Nanobody mutations against an Hsp20/alpha crystallin family protein

The binder covers a surface made mostly of beta strands, together with a short helical stretch and a loop, on an Hsp20/alpha crystallin family protein from Bacillota. All structures and effects on binding described here are computed, not measured.

Target sequence: MTSKFDFFPRPNALVELLRMLDDNAPFRYRRVPVDVHETGQEVVVEADLPGWKKEALSLRLAGRVLHISGTRKVGEQTGQDYFRSERRLSEFNEEVELPATVLDQNIKARLEQGVLVIRLQKAQREEGQEIVIE

Starting nanobody sequence: QVQLVESGGGSAQPGGSLRLSCAVSGSKYIDYIVGWFRQAPGKQRELVARIQFLLEDTNYADSVKGRFTISRDNGWNTVYLQSNSLKPEDSAVYYCNVDIPDALLGSSYDYWGQGTQVTVSS

Modelled complex:
């Protein structure tokens, strides 16, 4: 009988592996499309995030890498078999390398029609630490 | 480590104005939610206004709609609360709050300023 099975969590490496492979491991199949280009004084990053709300997004700048990530609830329906399923992304993390060092001030961003657009101003040198009266 | 510097509090006459400032520094996150909360003696802390800093989304408590305006300055990572038509009921300690969601951790970081007193004389 499976009553003890119902009480006991499944111990083992398989459970740990499945957890690691579940939402985070298949990230290479769930990448958010991202374009990066430069204009004169700016670096422009565009990311396709249809159906994402602004508050579900996390934007972080570390050196020349822009981290765009998000977490949301999906799939409240159960028992459905999808013949093809590419829209049910509950979380993502994109590390976007920038072609230039950018300032962490005067950043502009908008999320419209499912597209996140971030505009960053270029810097002449590394901006890892600001000694500015803030 | 995130630091919040609040300023702009003080005294005003009824019908007057004050501008509160909250400067956010030390954050690796370039977008976050900034809220102004207030607490009068003997009362619970209440939300006054909030703004999502970079993607811009604002909300106001009903008690301040039309009188208070929350805004931001991209250049200095500063959020302002312009408080007009002040009433004695607006007297309180005003707190800046920064809420930073971290999708990778499945959580959020919550930071509070030390508070700045606003006093509206009767």
């Amino acid at each position: 009988m499976t009553s003890k099975f119902d009480f006991f969590p499944r111990p083992n490496a398989l459970v740990e592996l499945l957890r690691m492979l579940d939402d985070n491991a298949p990230f290479r199949y769930r990448r958010v499309p991202v374009d990066v280009h430069e204009t004169g004084q700016e670096v422009v990053v565009e990311a396709d995030l249809p159906g994402w709300k602004k508050e579900a997004l996390s934007l972080r700048l570390a050196g020349r890498v822009l981290h765009i990530s998000g977490t949301r609830k999906v799939g409240e329906q159960t028992g459905q078999d999808y013949f093809r399923s590419e829209r049910r992304l509950s979380e993502f993390n994109e590390e976007v390398e920038l072609p230039a060092t950018v300032l962490d001030q005067n950043i502009k961003a908008r999320l419209e029609q499912g597209v996140l657009v971030i505009r960053l101003q270029k810097a002449q040198r590394e901006e890892g630490q600001e000694i500015v009266i803030e | 480590q995130v630091q919040l510097v609040e300023s702009g509090g003080g005294s005003a006459q009824p019908g007057g104005s004050l501008r509160l400032s909250c400067a956010v520094s030390g954050s690796k996150y370039i977008d976050y939610i900034v809220g102004w909360f207030r607490q009068a003696p003997g009362k619970q802390r209440e939300l006054v206004a909030r703004i999502q800093f970079l993607l811009e989304d604002t909300n106001y408590a009903d008690s301040v709609k039309g009188r208070f305006t929350i805004s931001r300055d991209n250049g200095w990572n500063t959020v302002y609360l312009q408080s007009n038509s002040l009433k004695p009921e607006d007297s309180a300690v005003y707190y800046c709050n920064v809420d930073i969601p971290d999708a990778l951790l499945g959580s959020s970081y919550d930071y509070w300023g030390q508070g700045t007193q606003v006093t509206v004389s009767s």

Residues are numbered sequentially along each chain, not by an antibody scheme. In the starting nanobody, which is the first working design, Lys28 and Ile30 of CDR1 form backbone hydrogen bonds with target Leu61 and Leu59. CDR2 lies against target Lys54 and the stretch from Ile107 to Arg110, while CDR3 reaches target Ser58, Ser69 to Thr71, and Asn93.

Candidate 1. The predicted affinity conferred by Leu55Lys falls far below that of the working design. Leu55, in CDR2, rests against target Lys54, Ala109 and Arg110, and its backbone hydrogen-bonds to that lysine. The variant cannot be placed reliably on the target. A positive charge is probably unwelcome between two basic target residues.

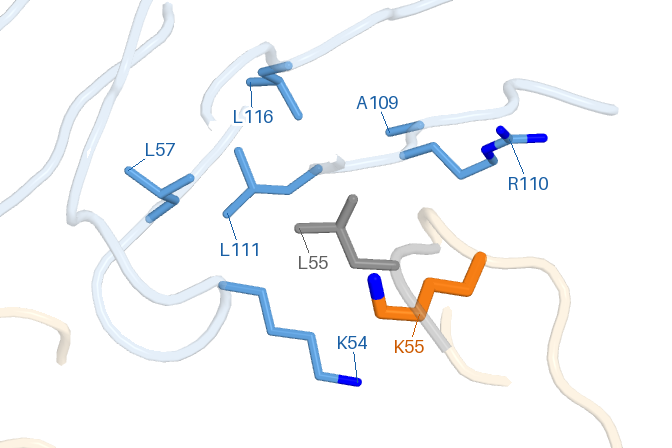
Leu55Lys, with the old side chain in gray, the new one in orange, and target residues including Lys54, Ala109 and Arg110 in blue. These views use one predicted model apiece and draw its polar contacts as dashes; some don't hold up in repeat predictions, and the text doesn't count them.

Candidate 2. The Leu104Ala variant is expected to bind more weakly than the working design. Leu104 of CDR3 leans on target Asn93, and with alanine there is no dependable model of the complex. A lone methyl group may be too short to keep that contact.

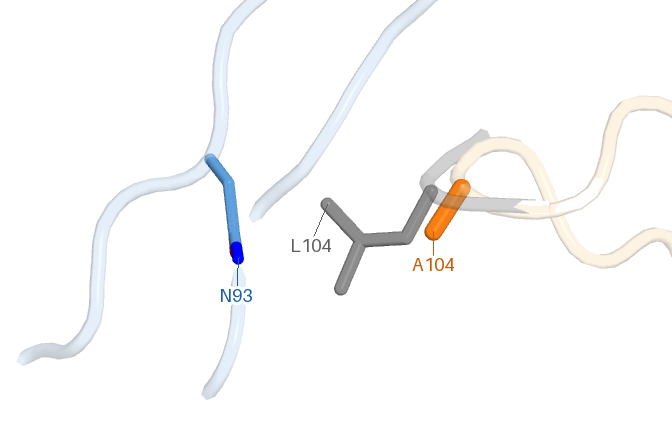
Leu104Ala beside target Asn93.

Candidate 3. As for Lys28Thr/Tyr29Phe/Leu55Phe, the nanobody ends up with better predicted binding, and this becomes the working design. In CDR1, both new residues still lie against target Arg60, and Thr28 keeps the backbone bond to target Leu61. Phe55 retains leucine's three neighbors and adds target Leu59 and Leu116, though the backbone bond to Lys54 goes. The nanobody shifts, its Asp57 gaining a salt bridge to target Lys54 and its Leu54 leaving target Lys108. The ring's reach into nonpolar surface is a plausible cause, but the three mutations are not tested separately.

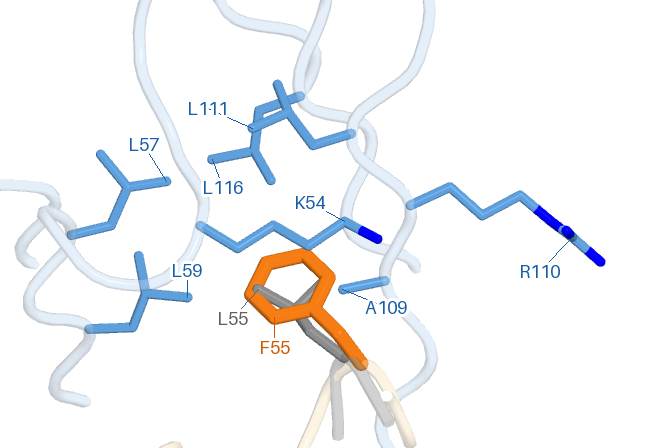
Leu55Phe among target Lys54, Leu59, Ala109, Arg110 and Leu116.

Candidate 4. For Phe29Leu, the prediction is sharply reduced binding. Phe29 lies against target Arg60, whereas the leucine variant finds no convincing binding position. A flat aromatic ring can stack on an arginine in a way that a branched aliphatic chain cannot, which may be the difference.

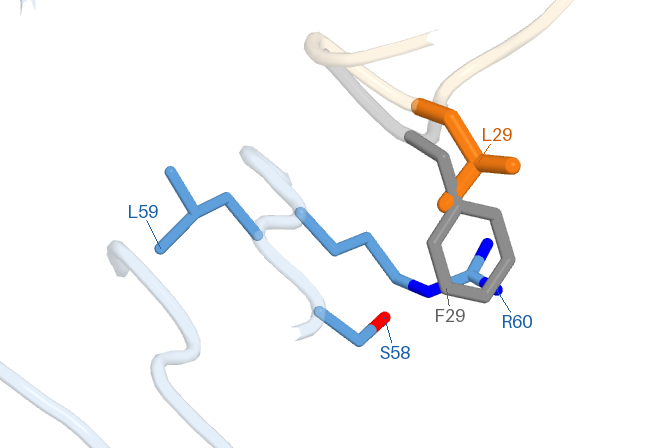
Phe29Leu with target Ser58, Leu59 and Arg60.

Candidate 5. The computed affinity conferred by Thr28Asp/Phe55Ile/Asp57Ser trails that of the working design by a wide margin. The mutations alter the side chain touching target Arg60, remove the ring that reaches target Leu59 and Leu116, and take away the charge paired with target Lys54. No trustworthy complex emerges. Either CDR2 loss could matter, and the blame cannot be divided.

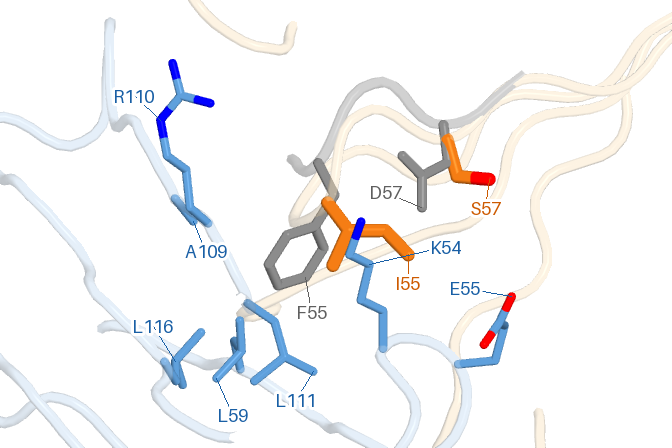
Phe55Ile/Asp57Ser overlaid on the earlier design's pose, near target Lys54, Glu55, Leu59 and Leu116.

Candidate 6. The Phe55His variant is predicted to show much weaker binding than the working design. Its placement is uncertain, so its contacts are unknown. Histidine keeps a ring, but a smaller and more polar one that probably suits target Leu59, Ala109 and Leu116 less well than phenylalanine does.

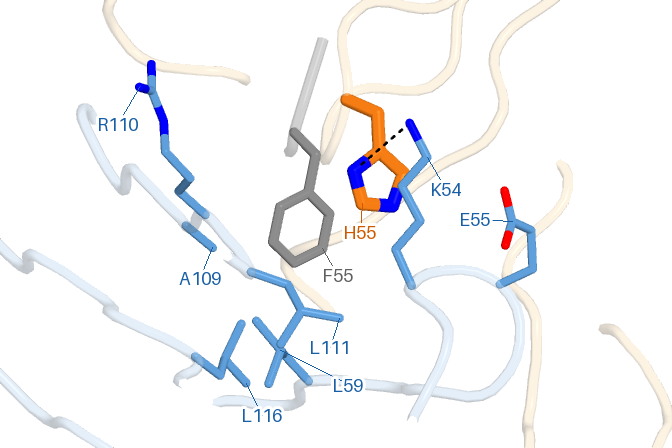
Phe55His with target Lys54, Leu59, Ala109 and Leu116.

Candidate 7. With Ser107Val, the nanobody ends up binding better in the prediction, and the mutation joins the working design. Neither residue at this CDR3 position holds a lasting contact with the target. Elsewhere, the backbone of binder Ala103 gains a hydrogen bond to target Ser58, and binder Asp31 loses its packing against target Leu59. Valine may favor a useful loop shape, but the contacts offer no direct explanation.

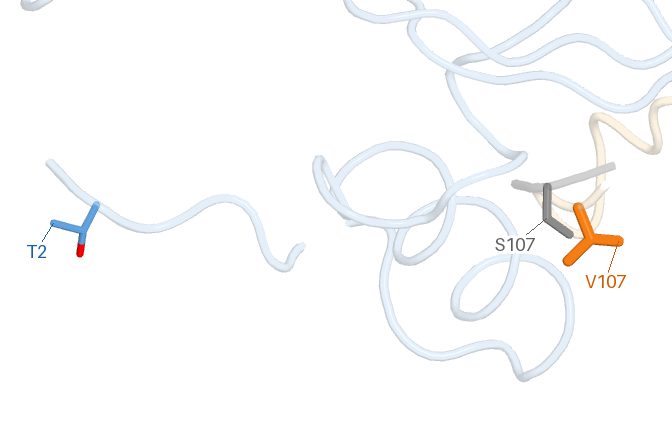
Ser107Val, shown with target Thr2.

Candidate 8. Next is Pro101Leu, which is predicted to enhance binding and is carried forward. Proline at this CDR3 position offers a backbone hydrogen bond to target Ser58. Leucine keeps it and also settles against target Ala56 and Thr71. Both carry methyl groups, so the gain likely comes from covering a small nonpolar patch.

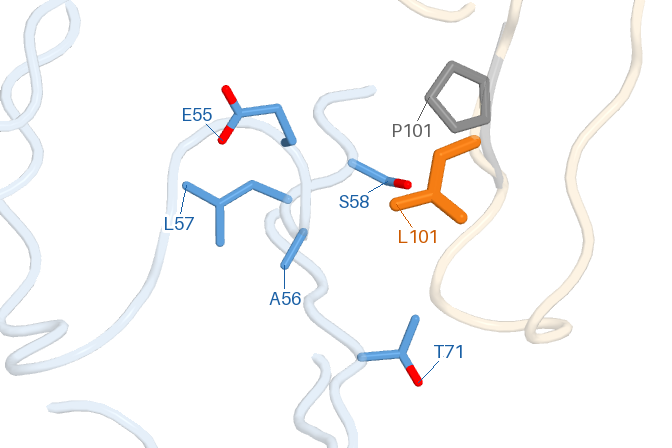
Pro101Leu near target Ala56, Ser58 and Thr71.

Candidate 9. The modelled affinity conferred by Phe29Trp about equals that of the working design, which keeps Phe29. Either ring lies against target Ser58 and Arg60. Binder Asp31 regains its packing with target Leu59, while binder Asp57 loses its packing with target Lys54. The position seems to accept a larger aromatic group without profiting from it.

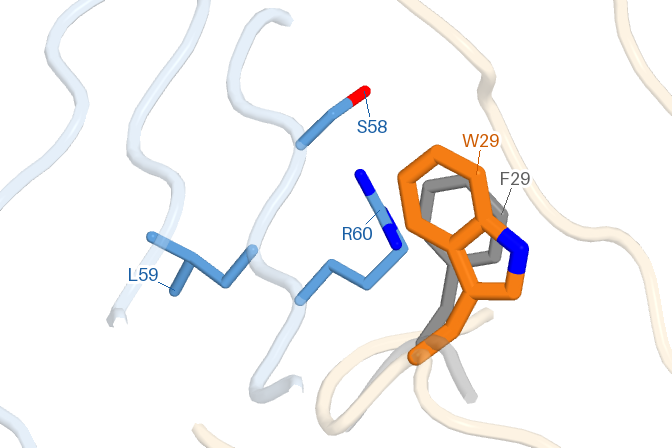
Phe29Trp alongside target Ser58, Leu59 and Arg60.

Candidate 10. The Asp102Ser variant is expected to bind far more weakly than the working design. Both residues only graze target Ser58, but that serine loses its contact with binder Phe29 and its hydrogen bond to the backbone of binder Ala103. The aspartate may hold CDR3 in shape, since its own contact hardly accounts for so large a drop.

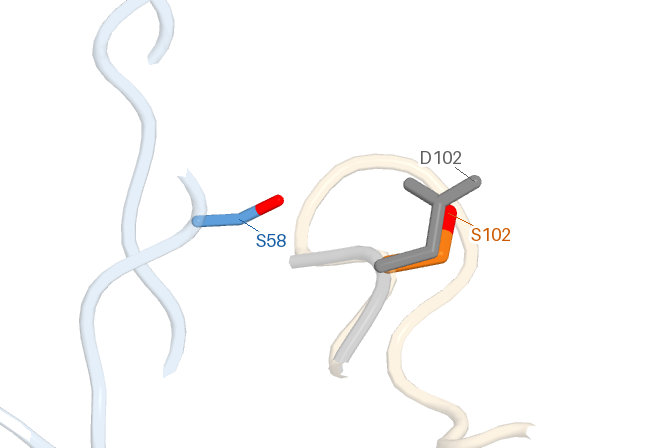
Asp102Ser next to target Ser58.

Candidate 11. As for Arg50His/Leu54Met/Leu101Thr, predicted binding ends up much worse. In CDR2, position 50 has no stable target contact either way, and Met54 adds target Lys108 to leucine's partners, Ile107 and Ala109. Thr101 keeps the backbone bond but gives up target Ala56 and Thr71. Binder Ala103 trades packing against target Ser69 and Thr71 for a backbone hydrogen bond to the latter, and binder Asp57 comes close to the like charge of target Glu55. Looser CDR3 packing and repulsion may both contribute.

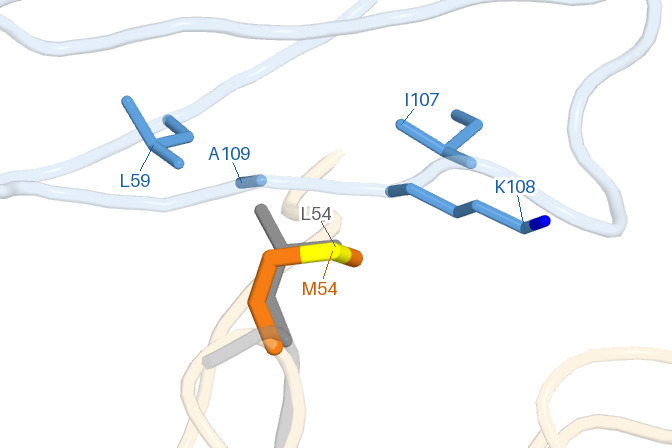
Leu54Met with target Ile107, Lys108 and Ala109.

Candidate 12. For Phe55Tyr, the predicted call is a large reduction in binding. The variant has no reliable docked arrangement. Tyrosine adds only a hydroxyl to the ring, which suggests that the space by target Leu59 and Leu116 lacks either the room or a hydrogen-bond partner for it.

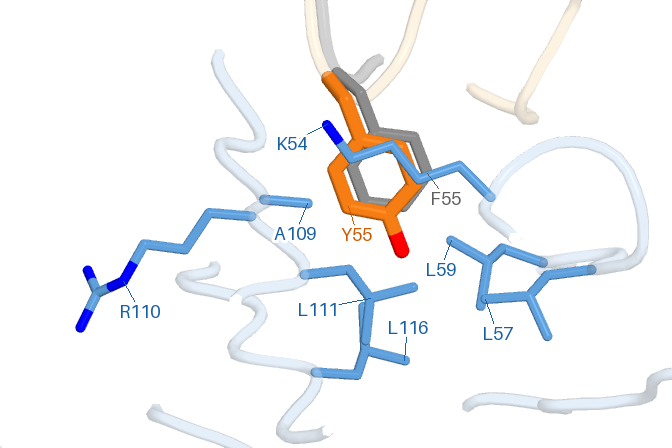
Phe55Tyr overlaid on the earlier design's pose, among target Leu59, Ala109 and Leu116.

Candidate 13. The predicted affinity conferred by Phe55Leu/Asp57Tyr/Leu101Pro lags far behind that of the working design. Two positions return to their starting residues, with Leu55 losing target Leu59 and Leu116 and Pro101 losing target Ala56 and Thr71. Tyr57 merely brushes target Lys54 and Glu55, with no salt bridge. In CDR1, Asp31 regains target Leu59 and Phe29 leaves target Ser58. The losses probably add up.

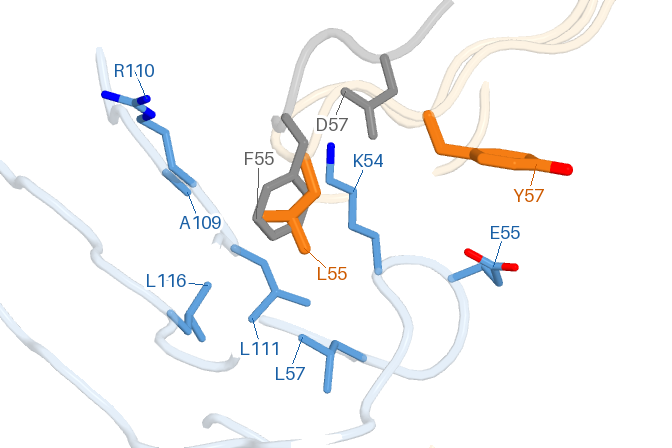
Phe55Leu/Asp57Tyr near target Lys54, Glu55, Ala109 and Arg110.

Candidate 14. The Leu54Arg/Phe55Met/Leu101Ala variant is computed to bind much more weakly than the working design, and its position on the target is unresolved. Arginine puts a charge where leucine meets target Ile107 and Ala109, methionine replaces the neighboring ring, and alanine shortens the side chain covering target Ala56 and Thr71. Any of these could be costly.

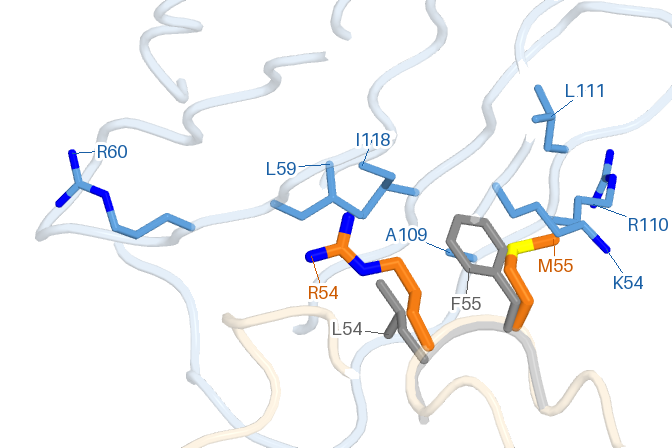
Leu54Arg/Phe55Met overlaid on the earlier design's pose, with target Lys54, Leu59, Ala109 and Arg110.

Candidate 15. With Leu101Ser, the nanobody ends up with worse modelled binding. Serine preserves the backbone bond to target Ser58 but not the contacts with target Ala56 and Thr71, and binder Asp57 no longer packs against target Lys54. Like the comparison with proline, this suggests that leucine's nonpolar reach adds something beyond the backbone bond.

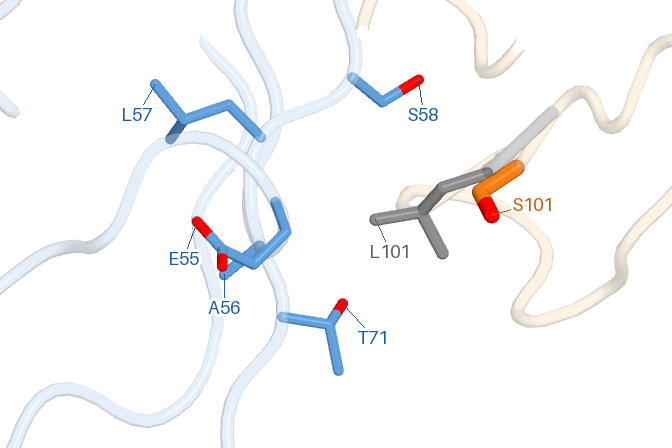
Leu101Ser beside target Ala56, Ser58 and Thr71.

Candidate 16. Next is Phe29Gly/Asp31Phe/Asp102Ser, predicted to reduce binding severely. Glycine removes the ring lying on target Ser58 and Arg60, and phenylalanine adds bulk where Asp31 only skims target Leu59. No credible complex is obtained. Asp102Ser is very damaging alone, so the result says little about the two CDR1 mutations.

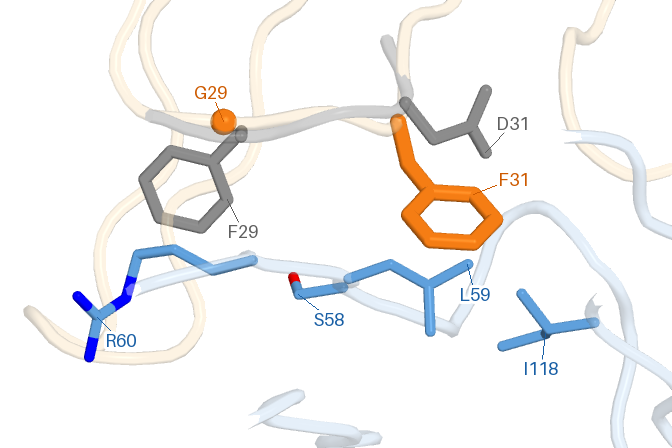
Phe29Gly/Asp31Phe overlaid on the earlier design's pose, by target Ser58, Leu59 and Arg60.

Candidate 17. The expected affinity conferred by Phe29Tyr/Phe55Asp/Leu101Ala is far below that of the working design. Asp55 forms a salt bridge with target Lys54 and a backbone hydrogen bond to Arg110, but abandons target Leu59, Ala109 and Leu116. Tyr29 touches only target Arg60, and Ala101 keeps only its backbone bond. The nanobody shifts, so that its Asp31 engages target Ser58 and Leu59, its Gln52 loses a hydrogen bond to target Lys54, and its Ala103 stops packing against target Ser69 and Thr71. The new polar contacts apparently do not repay the lost packing.

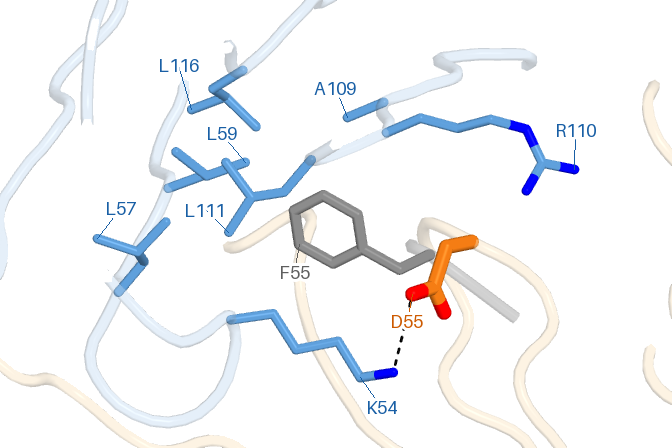
Phe55Asp among target Lys54, Leu59, Arg110 and Leu116.

The best design overall is candidate 8, which carries Lys28Thr/Tyr29Phe/Leu55Phe/Pro101Leu/Ser107Val. It is predicted to bind far better than the starting nanobody, and its interface is modelled with confidence.

Final sequence: QVQLVESGGGSAQPGGSLRLSCAVSGSTFIDYIVGWFRQAPGKQRELVARIQFLFEDTNYADSVKGRFTISRDNGWNTVYLQSNSLKPEDSAVYYCNVDILDALLGVSYDYWGQGTQVTVSS

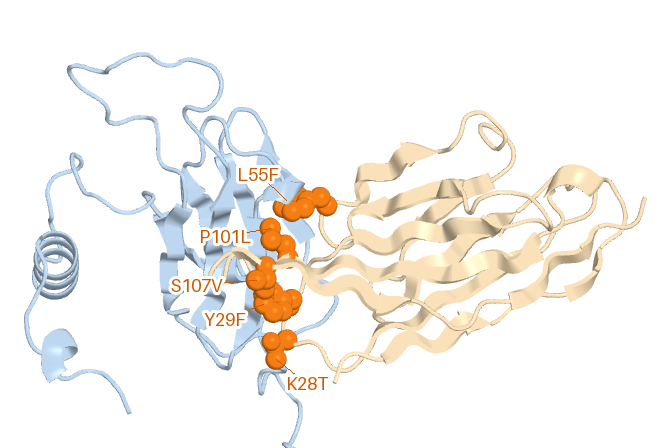
The whole final complex, with the target in pale blue, the binder in pale orange and the side chains that differ from the start as orange spheres.

Against this target, the predictions favor a binder that pairs its CDR1 backbone with target Leu59 and Leu61 and surrounds that pairing with well-fitted nonpolar side chains. Binder position 55 does best with phenylalanine, reaching target Leu59, Ala109 and Leu116, and position 101 with leucine, covering target Ala56 and Thr71. Position 29 calls for an aromatic ring against target Arg60, with phenylalanine and tryptophan about equal, and position 104 prefers leucine to alanine beside target Asn93. Binder Asp102 and Val107 are favored despite little or no direct contact. Binder Leu54 and the salt bridge from Asp57 to target Lys54 also belong to the favored interface, though neither is tested alone.

The predictions argue against polar or charged side chains at binder position 55, even ones as close to phenylalanine as histidine and tyrosine. They also disfavor leucine at 29, short side chains at 101 and 104, and serine in place of Asp102.